The target is a TPR repeat-containing protein from Nitratireductor pacificus.

Target sequence: MMHEELKPTEQAAFDRANRGIELGVDAKHAQSLEEWRAATEIVGSGDVREDLAQWVKSGYGAALYDTGAYAEAIEIALETLQWSEAQRSVLSLLTVARSQLALGYTDAAKPYLQKIHERIGADIYEQFEDDKHATIRSAL

Starting nanobody, numbered sequentially along its chain: QVQLVESGGALVQPGGSLRLSCAASGFTFSFLYMRWYRQAPGKEREWVAGMPLEIDIKSYEDSVKGRFTISRDDARNTVYLQMNSLKPEDTAVYYCNVLGKKEYWGQGTQVTVSS

Folding the sequences together gives this model.
Amino acid sequence: MMHEELKPTEQAAFDRANRGIELGVDAKHAQSLEEWRAATEIVGSGDVREDLAQWVKSGYGAALYDTGAYAEAIEIALETLQWSEAQRSVLSLLTVARSQLALGYTDAAKPYLQKIHERIGADIYEQFEDDKHATIRSAL
Amino acid sequence: QVQLVESGGALVQPGGSLRLSCAASGFTFSFLYMRWYRQAPGKEREWVAGMPLEIDIKSYEDSVKGRFTISRDDARNTVYLQMNSLKPEDTAVYYCNVLGKKEYWGQGTQVTVSS
Repeated sequence: MMHEELKPTEQAAFDRANRGIELGVDAKHAQSLEEWRAATEIVGSGDVREDLAQWVKSGYGAALYDTGAYAEAIEIALETLQWSEAQRSVLSLLTVARSQLALGYTDAAKPYLQKIHERIGADIYEQFEDDKHATIRSAL
Repeated sequence: QVQLVESGGALVQPGGSLRLSCAASGFTFSFLYMRWYRQAPGKEREWVAGMPLEIDIKSYEDSVKGRFTISRDDARNTVYLQMNSLKPEDTAVYYCNVLGKKEYWGQGTQVTVSS
């Protein structure tokens, strides 16, 4: 019974993020991004749980990647990197690495790929398309 | 590989309770969202409850709020769905679902609520 009740603003952001997740599963990436952006705006207005704000922004970064907005995805994911790693999550690391590889920045991606591999081992290959696997092997 | 195995489905009377379990294996942590879905015969699969792994926030479909509780035991790598005050309309196959880069589904466990 230690669950805190969300404030109305926190609930609104969480509900938007959940819609973003469902739309992303359905490959409706542009609509998903709209929900994640709205959620990010809500938590950015302040007075919300810090963990919710970080979680929303980390998902927003991943949603930016899904639409091909790679430079912005890197920017956002770097802001959430420390929090994501503290939760033992590789989400922000994956967003940075995936976006850098998509931009052709293979050398810049190497330290992030190495950190992901440290956390999840060989499961890193399941997190990237097959055509990236040779590059990942070289970086590790 | 990631494997999800549901258990705990049964036949129960209206007003009864059940606890479903989803044991996960082959996981290495990433950005996972753990969810429960259900599918009644002839209907589309519908979302029931969910919780992210990174934060302690739980969400529920309106018709189950106050009756169902999602929880997790990180030490056992297991997600639960406690279902109370069961109704005939809760009759369905219940599926565990995990979303990361790929989406993973369990095989489902049957819940039947009938007199």

All structures and binding outcomes here are predictions from modelled interfaces, not measurements.

The first step makes K101S in the binder's CDR3, where the lysine lies against target R98 and Q127. Computed binding goes up, and the variant becomes the current lead. The serine hydrogen-bonds to Q127, and the likely benefit is that a positive charge no longer sits beside the positive R98.

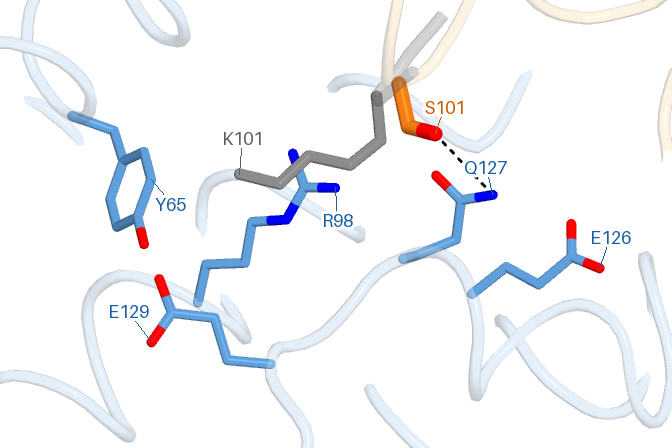
K101S near target R98 and Q127, with the old side chain gray, the new one orange and target residues blue. Dashes in these pictures mark polar contacts in a single prediction; a bond that most other predictions lack is treated as absent in the text.

Next comes I55F in CDR2, replacing an isoleucine nestled among target D51, L52, W55 and W83. The modelled interaction gets much weaker. No reliable binding geometry emerges, which suggests that a rigid aromatic ring suits this site less well than a compact, branched side chain.

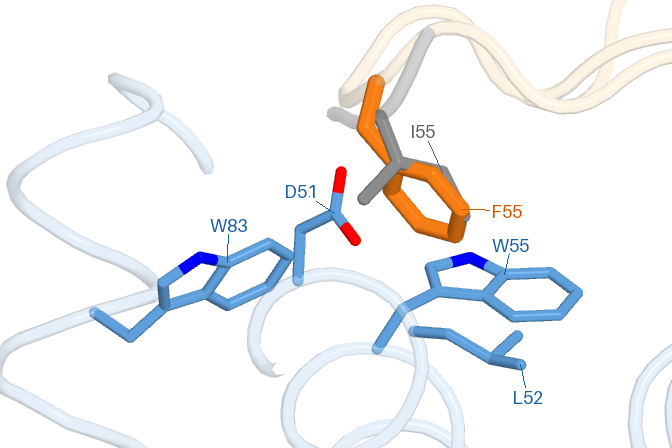
I55F beside target D51, L52, W55 and W83.

E54D and I57F are then made together. Binder E54 hydrogen-bonds to target S89 and touches W55, W83 and Q87, while binder I57 meets target L6, F14, R49 and L52. Computed binding drops sharply, and the nanobody cannot be placed with confidence. The shorter acid, the larger ring or both could be responsible.

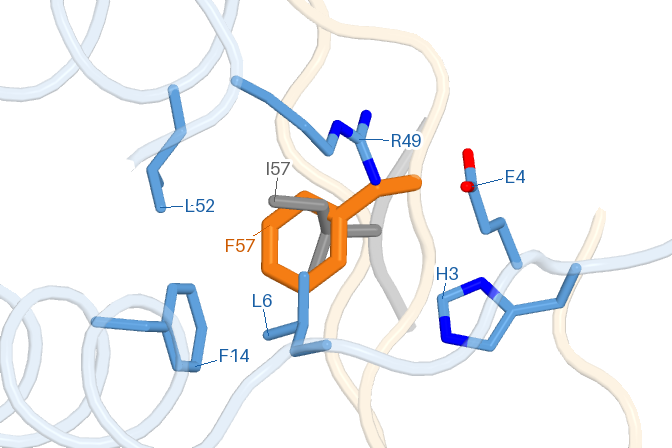
I57F near target L6, F14, R49 and L52.

The following step pairs R35G with E103F. Binder R35 forms a salt bridge with target E22, and binder E103 grazes target V25. This variant is expected to be a weaker binder. The new phenylalanine rests on target G24 and V25, and binder W105 takes over the V25 contact from binder L99. These nonpolar contacts may not repay the lost salt bridge, though neither substitution is tested alone.

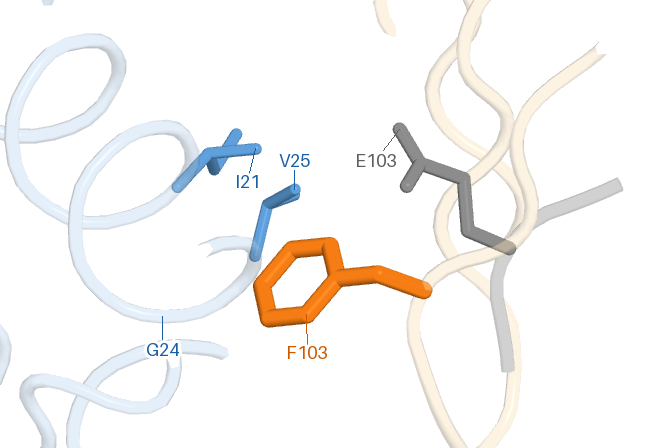
E103F beside target I21, G24 and V25.

Y33R and I57T change a tyrosine that hydrogen-bonds to target N18 and touches I21, along with the isoleucine on the target's L6 and F14 patch. The modelled interaction weakens greatly, leaving no dependable pose. Both substitutions bring more polar groups to partly hydrophobic surface, a plausible cost at either site.

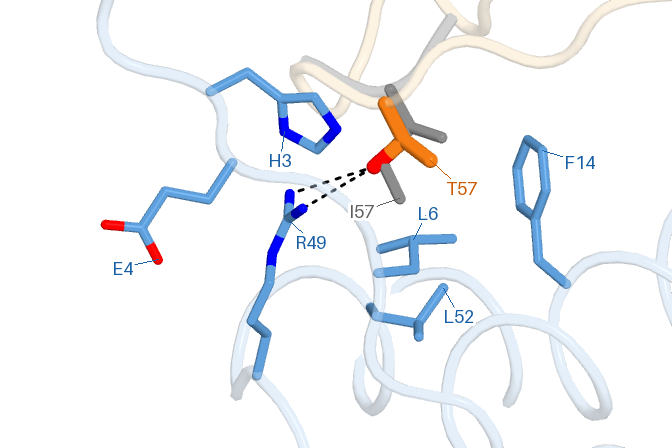
I57T near target L6, F14, R49 and L52.

F29S, in CDR1, replaces a phenylalanine that has no consistent contact with the target. Computed binding is essentially unchanged, and the substitution is not kept. The serine only brushes target R88 and I120, so little seems to be gained or lost.

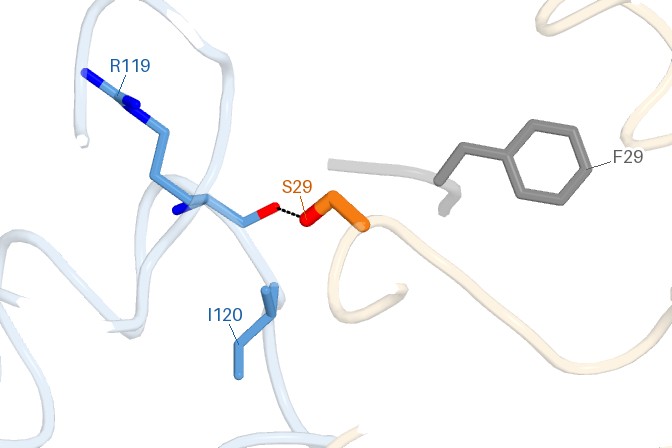
F29S near target R119 and I120, with the old binder laid onto the new pose.

F29S now returns with E54G, which removes the glutamate lying against target W55, W83, Q87 and S89. The modelled interaction gets stronger, and this design becomes the current lead. The nanobody shifts, so that its S29 meets target I120 and hydrogen-bonds to D123. Binder F27 reaches target E126, binder L32 meets target I21, and the backbone of binder L53 hydrogen-bonds to target W55.

In exchange, G54 makes only faint contact, binder Y33 loses its hydrogen bond to target N18 and its contact with I21, and binder I55 leaves target W83. Since F29S alone is neutral, the gain appears to require the glycine, whose small size and flexibility may allow the new seating. The serine may then contribute as well.

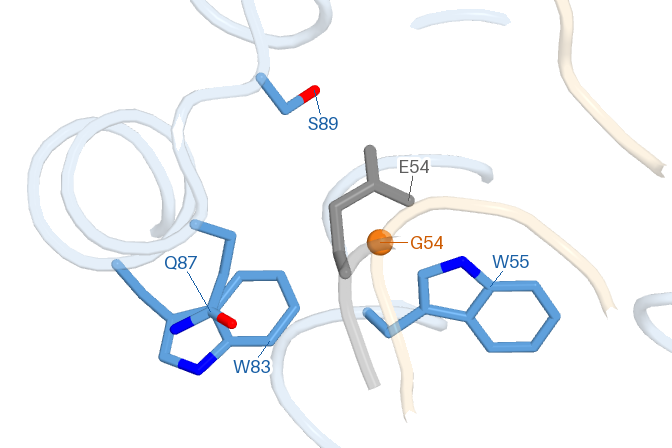
E54G beside target W55, W83, Q87 and S89.

On this new lead, I57F alone enlarges the residue touching target L6, F14 and R49. A far weaker binder is expected, and its placement is uncertain. Although the patch is largely hydrophobic, it seems to select for shape too.

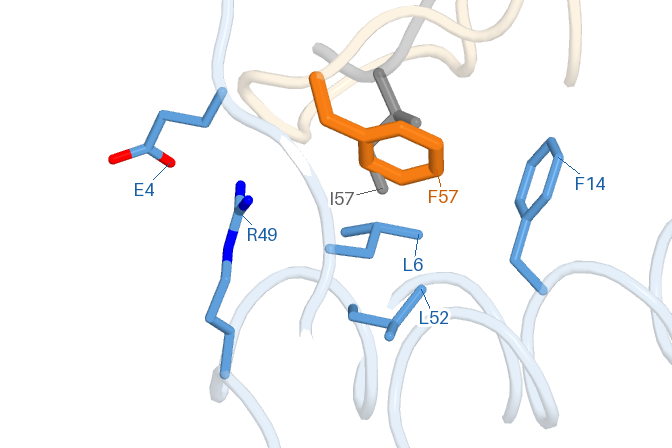
I57F among target L6, F14, R49 and L52.

P52Y replaces the CDR2 proline that sits against target F14 and W55. Computed binding falls steeply, with no well-defined complex. Proline offers these aromatic rings a compact nonpolar surface and restrains its own loop, whereas tyrosine probably crowds the site or alters the loop's shape.

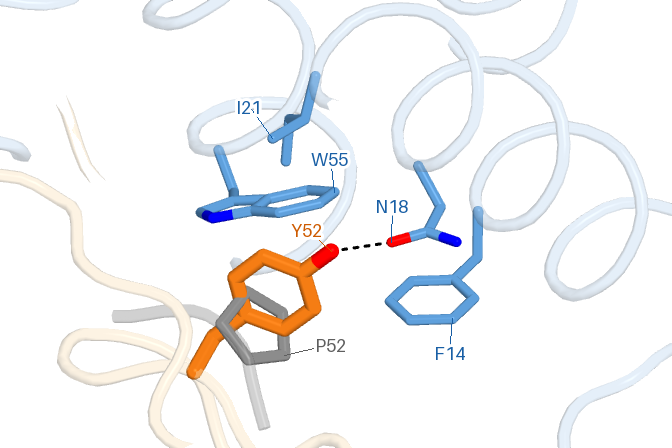
P52Y near target F14, N18, I21 and W55.

Two CDR1 substitutions follow, S30I and L32S. The original serine skims target Q127, and the leucine leans on target I21. The modelled interaction becomes much weaker. In a shifted pose, I30 presses against Q127 while S32 only grazes target W55 and L91. New hydrogen bonds form, but binder F27 leaves target E126, binder S29 leaves target I120, and binder L53 loses its backbone hydrogen bond, apparently a poor trade.

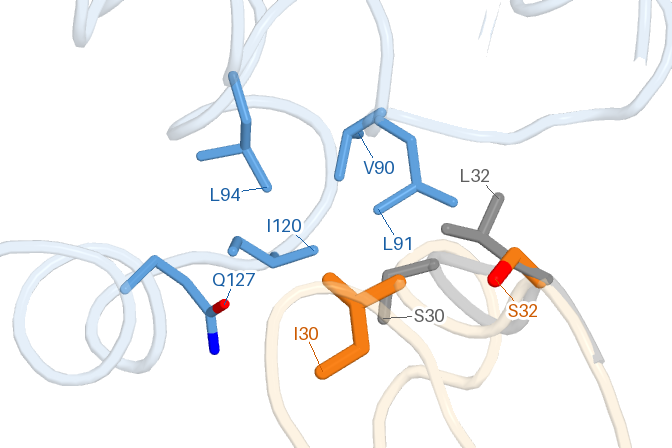
S30I and L32S with target V90, L91, I120 and Q127, the old binder laid onto the new pose.

I55F is next combined with D56S. In the current lead, I55 contacts target D51, L52 and W55, and D56 lightly touches target H3 and R49. Computed binding goes far down. No trustworthy pose remains, so contacts cannot divide the loss between the two.

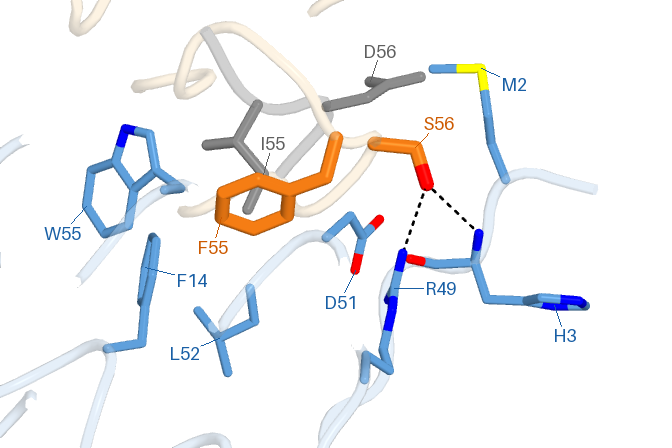
I55F and D56S near target H3, R49, D51, L52 and W55.

The next step makes I55F by itself, at the same site against target D51, L52 and W55. It too is expected to bind far more weakly, again without a settled geometry. The ring alone is thus enough for a large loss, with either glutamate or glycine at binder position 54.

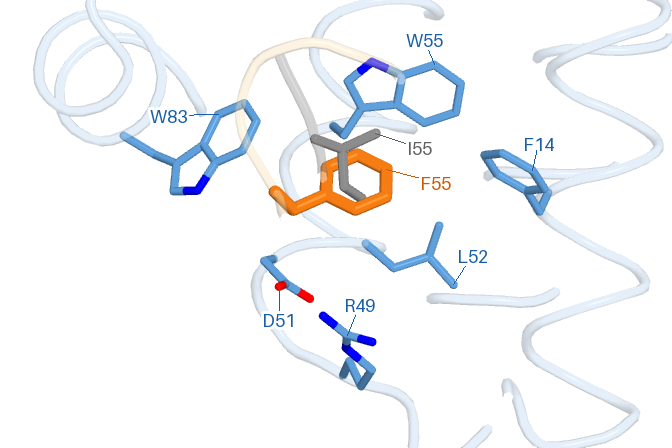
I55F among target F14, D51, L52, W55 and W83.

D56S alone removes the aspartate at the edge of target H3 and R49. The modelled interaction is greatly weakened, even though the serine hydrogen-bonds to R49. The nanobody moves, parting its F27, S29 and I55 from target E126, I120 and L52, respectively. The aspartate's charge may help orient the loop toward R49 without needing close contact.

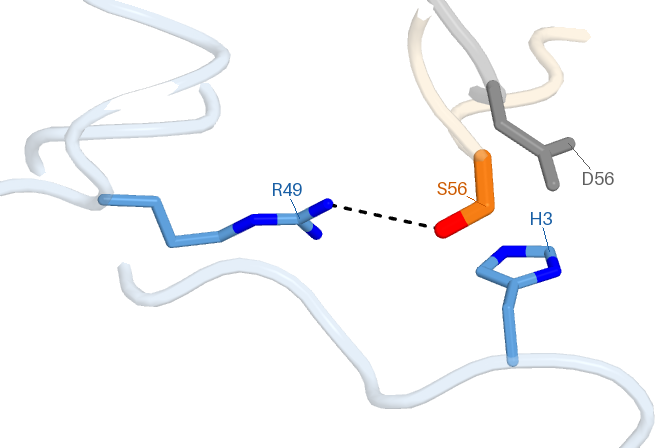
D56S beside target H3 and R49.

L53I and I55F alter the leucine whose backbone hydrogen-bonds to target W55 and the isoleucine lying against that same tryptophan. Computed binding declines heavily. Here F55 does find a place, against target F14, D51, L52 and W55, but I53 makes only slight contact, and binder F27 and S29 change partners. Housing the ring may come at the price of displacing CDR1, though L53I could also contribute.

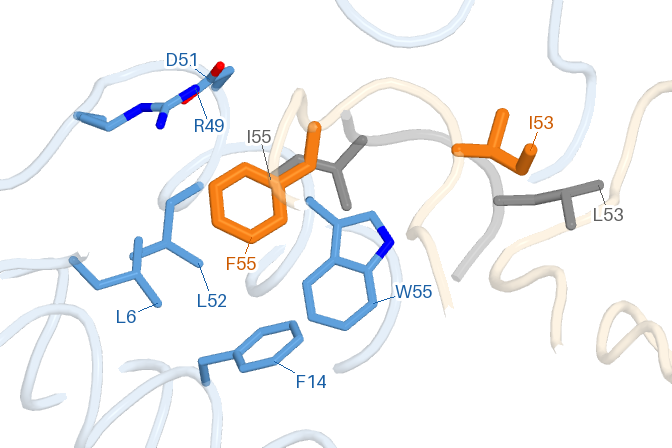
I55F and L53I near target F14, D51, L52 and W55.

L32S is then paired with L53I, changing the leucines that engage target I21 and W55, respectively. The prediction is a much weaker binder. S32 has no lasting contact, I53 scarcely reaches W55, and the nanobody slips away from target E126 and I120. Lost hydrophobic surface at position 32 and branching close to the backbone at 53 are both plausible causes.

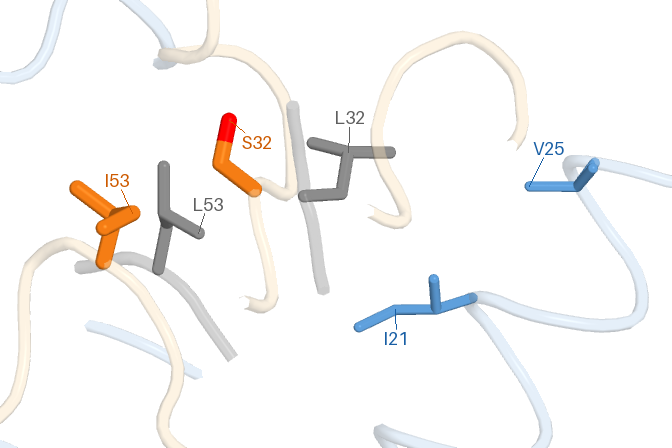
L32S and L53I with target I21 and V25.

S30I on its own replaces the serine that skims target Q127. Computed binding goes down sharply. The isoleucine contacts target V90 and Q127, while binder L32 moves from target I21 to W55 and L91. Binder S29 leaves target I120, and binder L53 loses its backbone hydrogen bond. The added bulk appears to gain local contact by pulling the whole interface into a less favorable position.

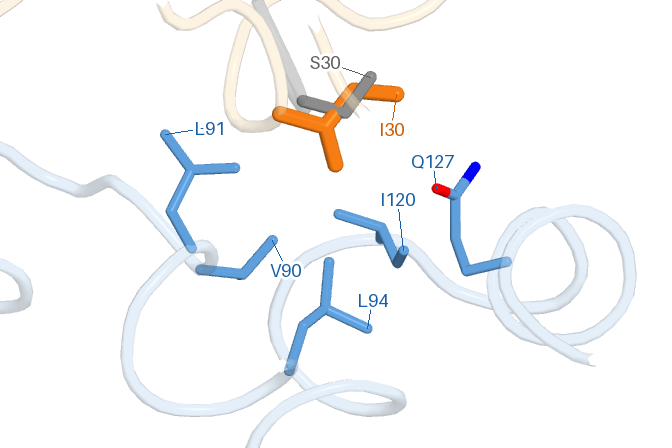
S30I near target V90, I120 and Q127, with the old binder laid onto the new pose.

L32K and I55N replace two aliphatic residues, one on target I21 and the other against target D51, L52 and W55. The modelled interaction gets far weaker, and no convincing arrangement is found. Burying a charge or an amide against nonpolar side chains is probably costly, but the two effects are not separated.

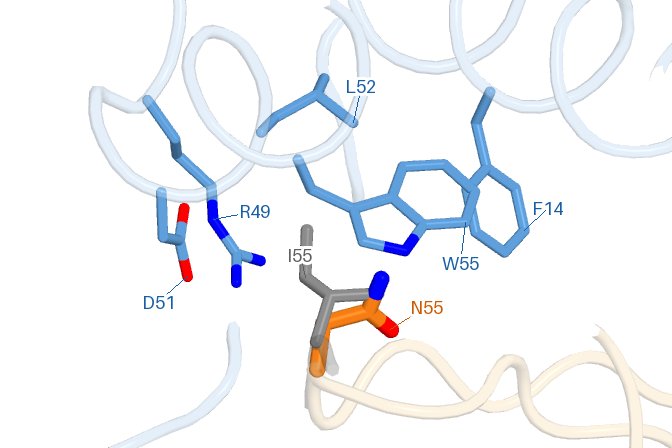
I55N near target D51, L52 and W55, with the variant laid onto the earlier design's pose.

S29F and G100S change the serine that touches target I120 and hydrogen-bonds to D123, together with a CDR3 glycine that brushes target V25. This design is expected to be a much weaker binder. F29 finds no regular partner and S100 just reaches target Q127. Some earlier contacts return as the pose shifts, but binder F27 and L32 lose target E126 and I21. This fits a role for S29 in holding the current lead's pose, although G100S may share the blame.

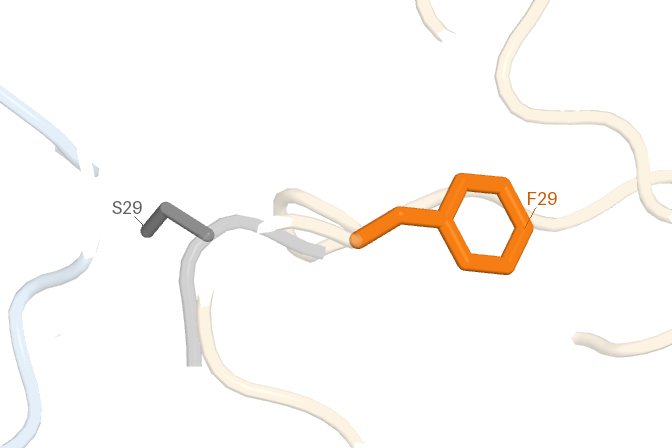
S29F, with the old binder laid onto the new pose and no target residue close enough to draw.

The best design overall carries F29S, E54G and K101S. It is predicted to bind much more strongly than the starting nanobody, through an interface modelled with moderate confidence.

Final sequence: QVQLVESGGALVQPGGSLRLSCAASGFTSSFLYMRWYRQAPGKEREWVAGMPLGIDIKSYEDSVKGRFTISRDDARNTVYLQMNSLKPEDTAVYYCNVLGSKEYWGQGTQVTVSS

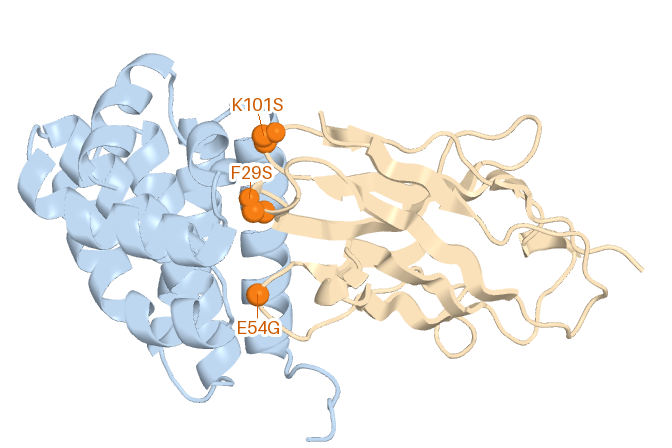
The final complex, with the target pale blue, the binder pale orange and the side chains that differ from the start as orange spheres.

Against this target, the predictions favor compact nonpolar side chains in CDR2: binder P52, I55 and I57 cover the patch around target L6, F14, L52 and W55. Beside them, the favored loop has glycine at 54, aspartate at 56 and a backbone hydrogen bond from L53. Binder L32 and L99 supply aliphatic surface for target I21 and V25, while binder Y33 lies on target N18 and binder R35 pairs with target E22. Small polar residues are favored at binder positions 29, 30 and 101, with S29 (in the presence of G54) and the aromatic F27 engaging the target's I120, D123 and E126.

The predictions argue against aromatic rings at binder positions 52, 55 and 57, isoleucine at 30, serine at 56 and a positive charge near target R98. Paired substitutions suggest, less firmly, keeping the salt bridge and avoiding polar residues at 32, 55 and 57. An added contact or hydrogen bond is favored only when the interface as a whole gains from it.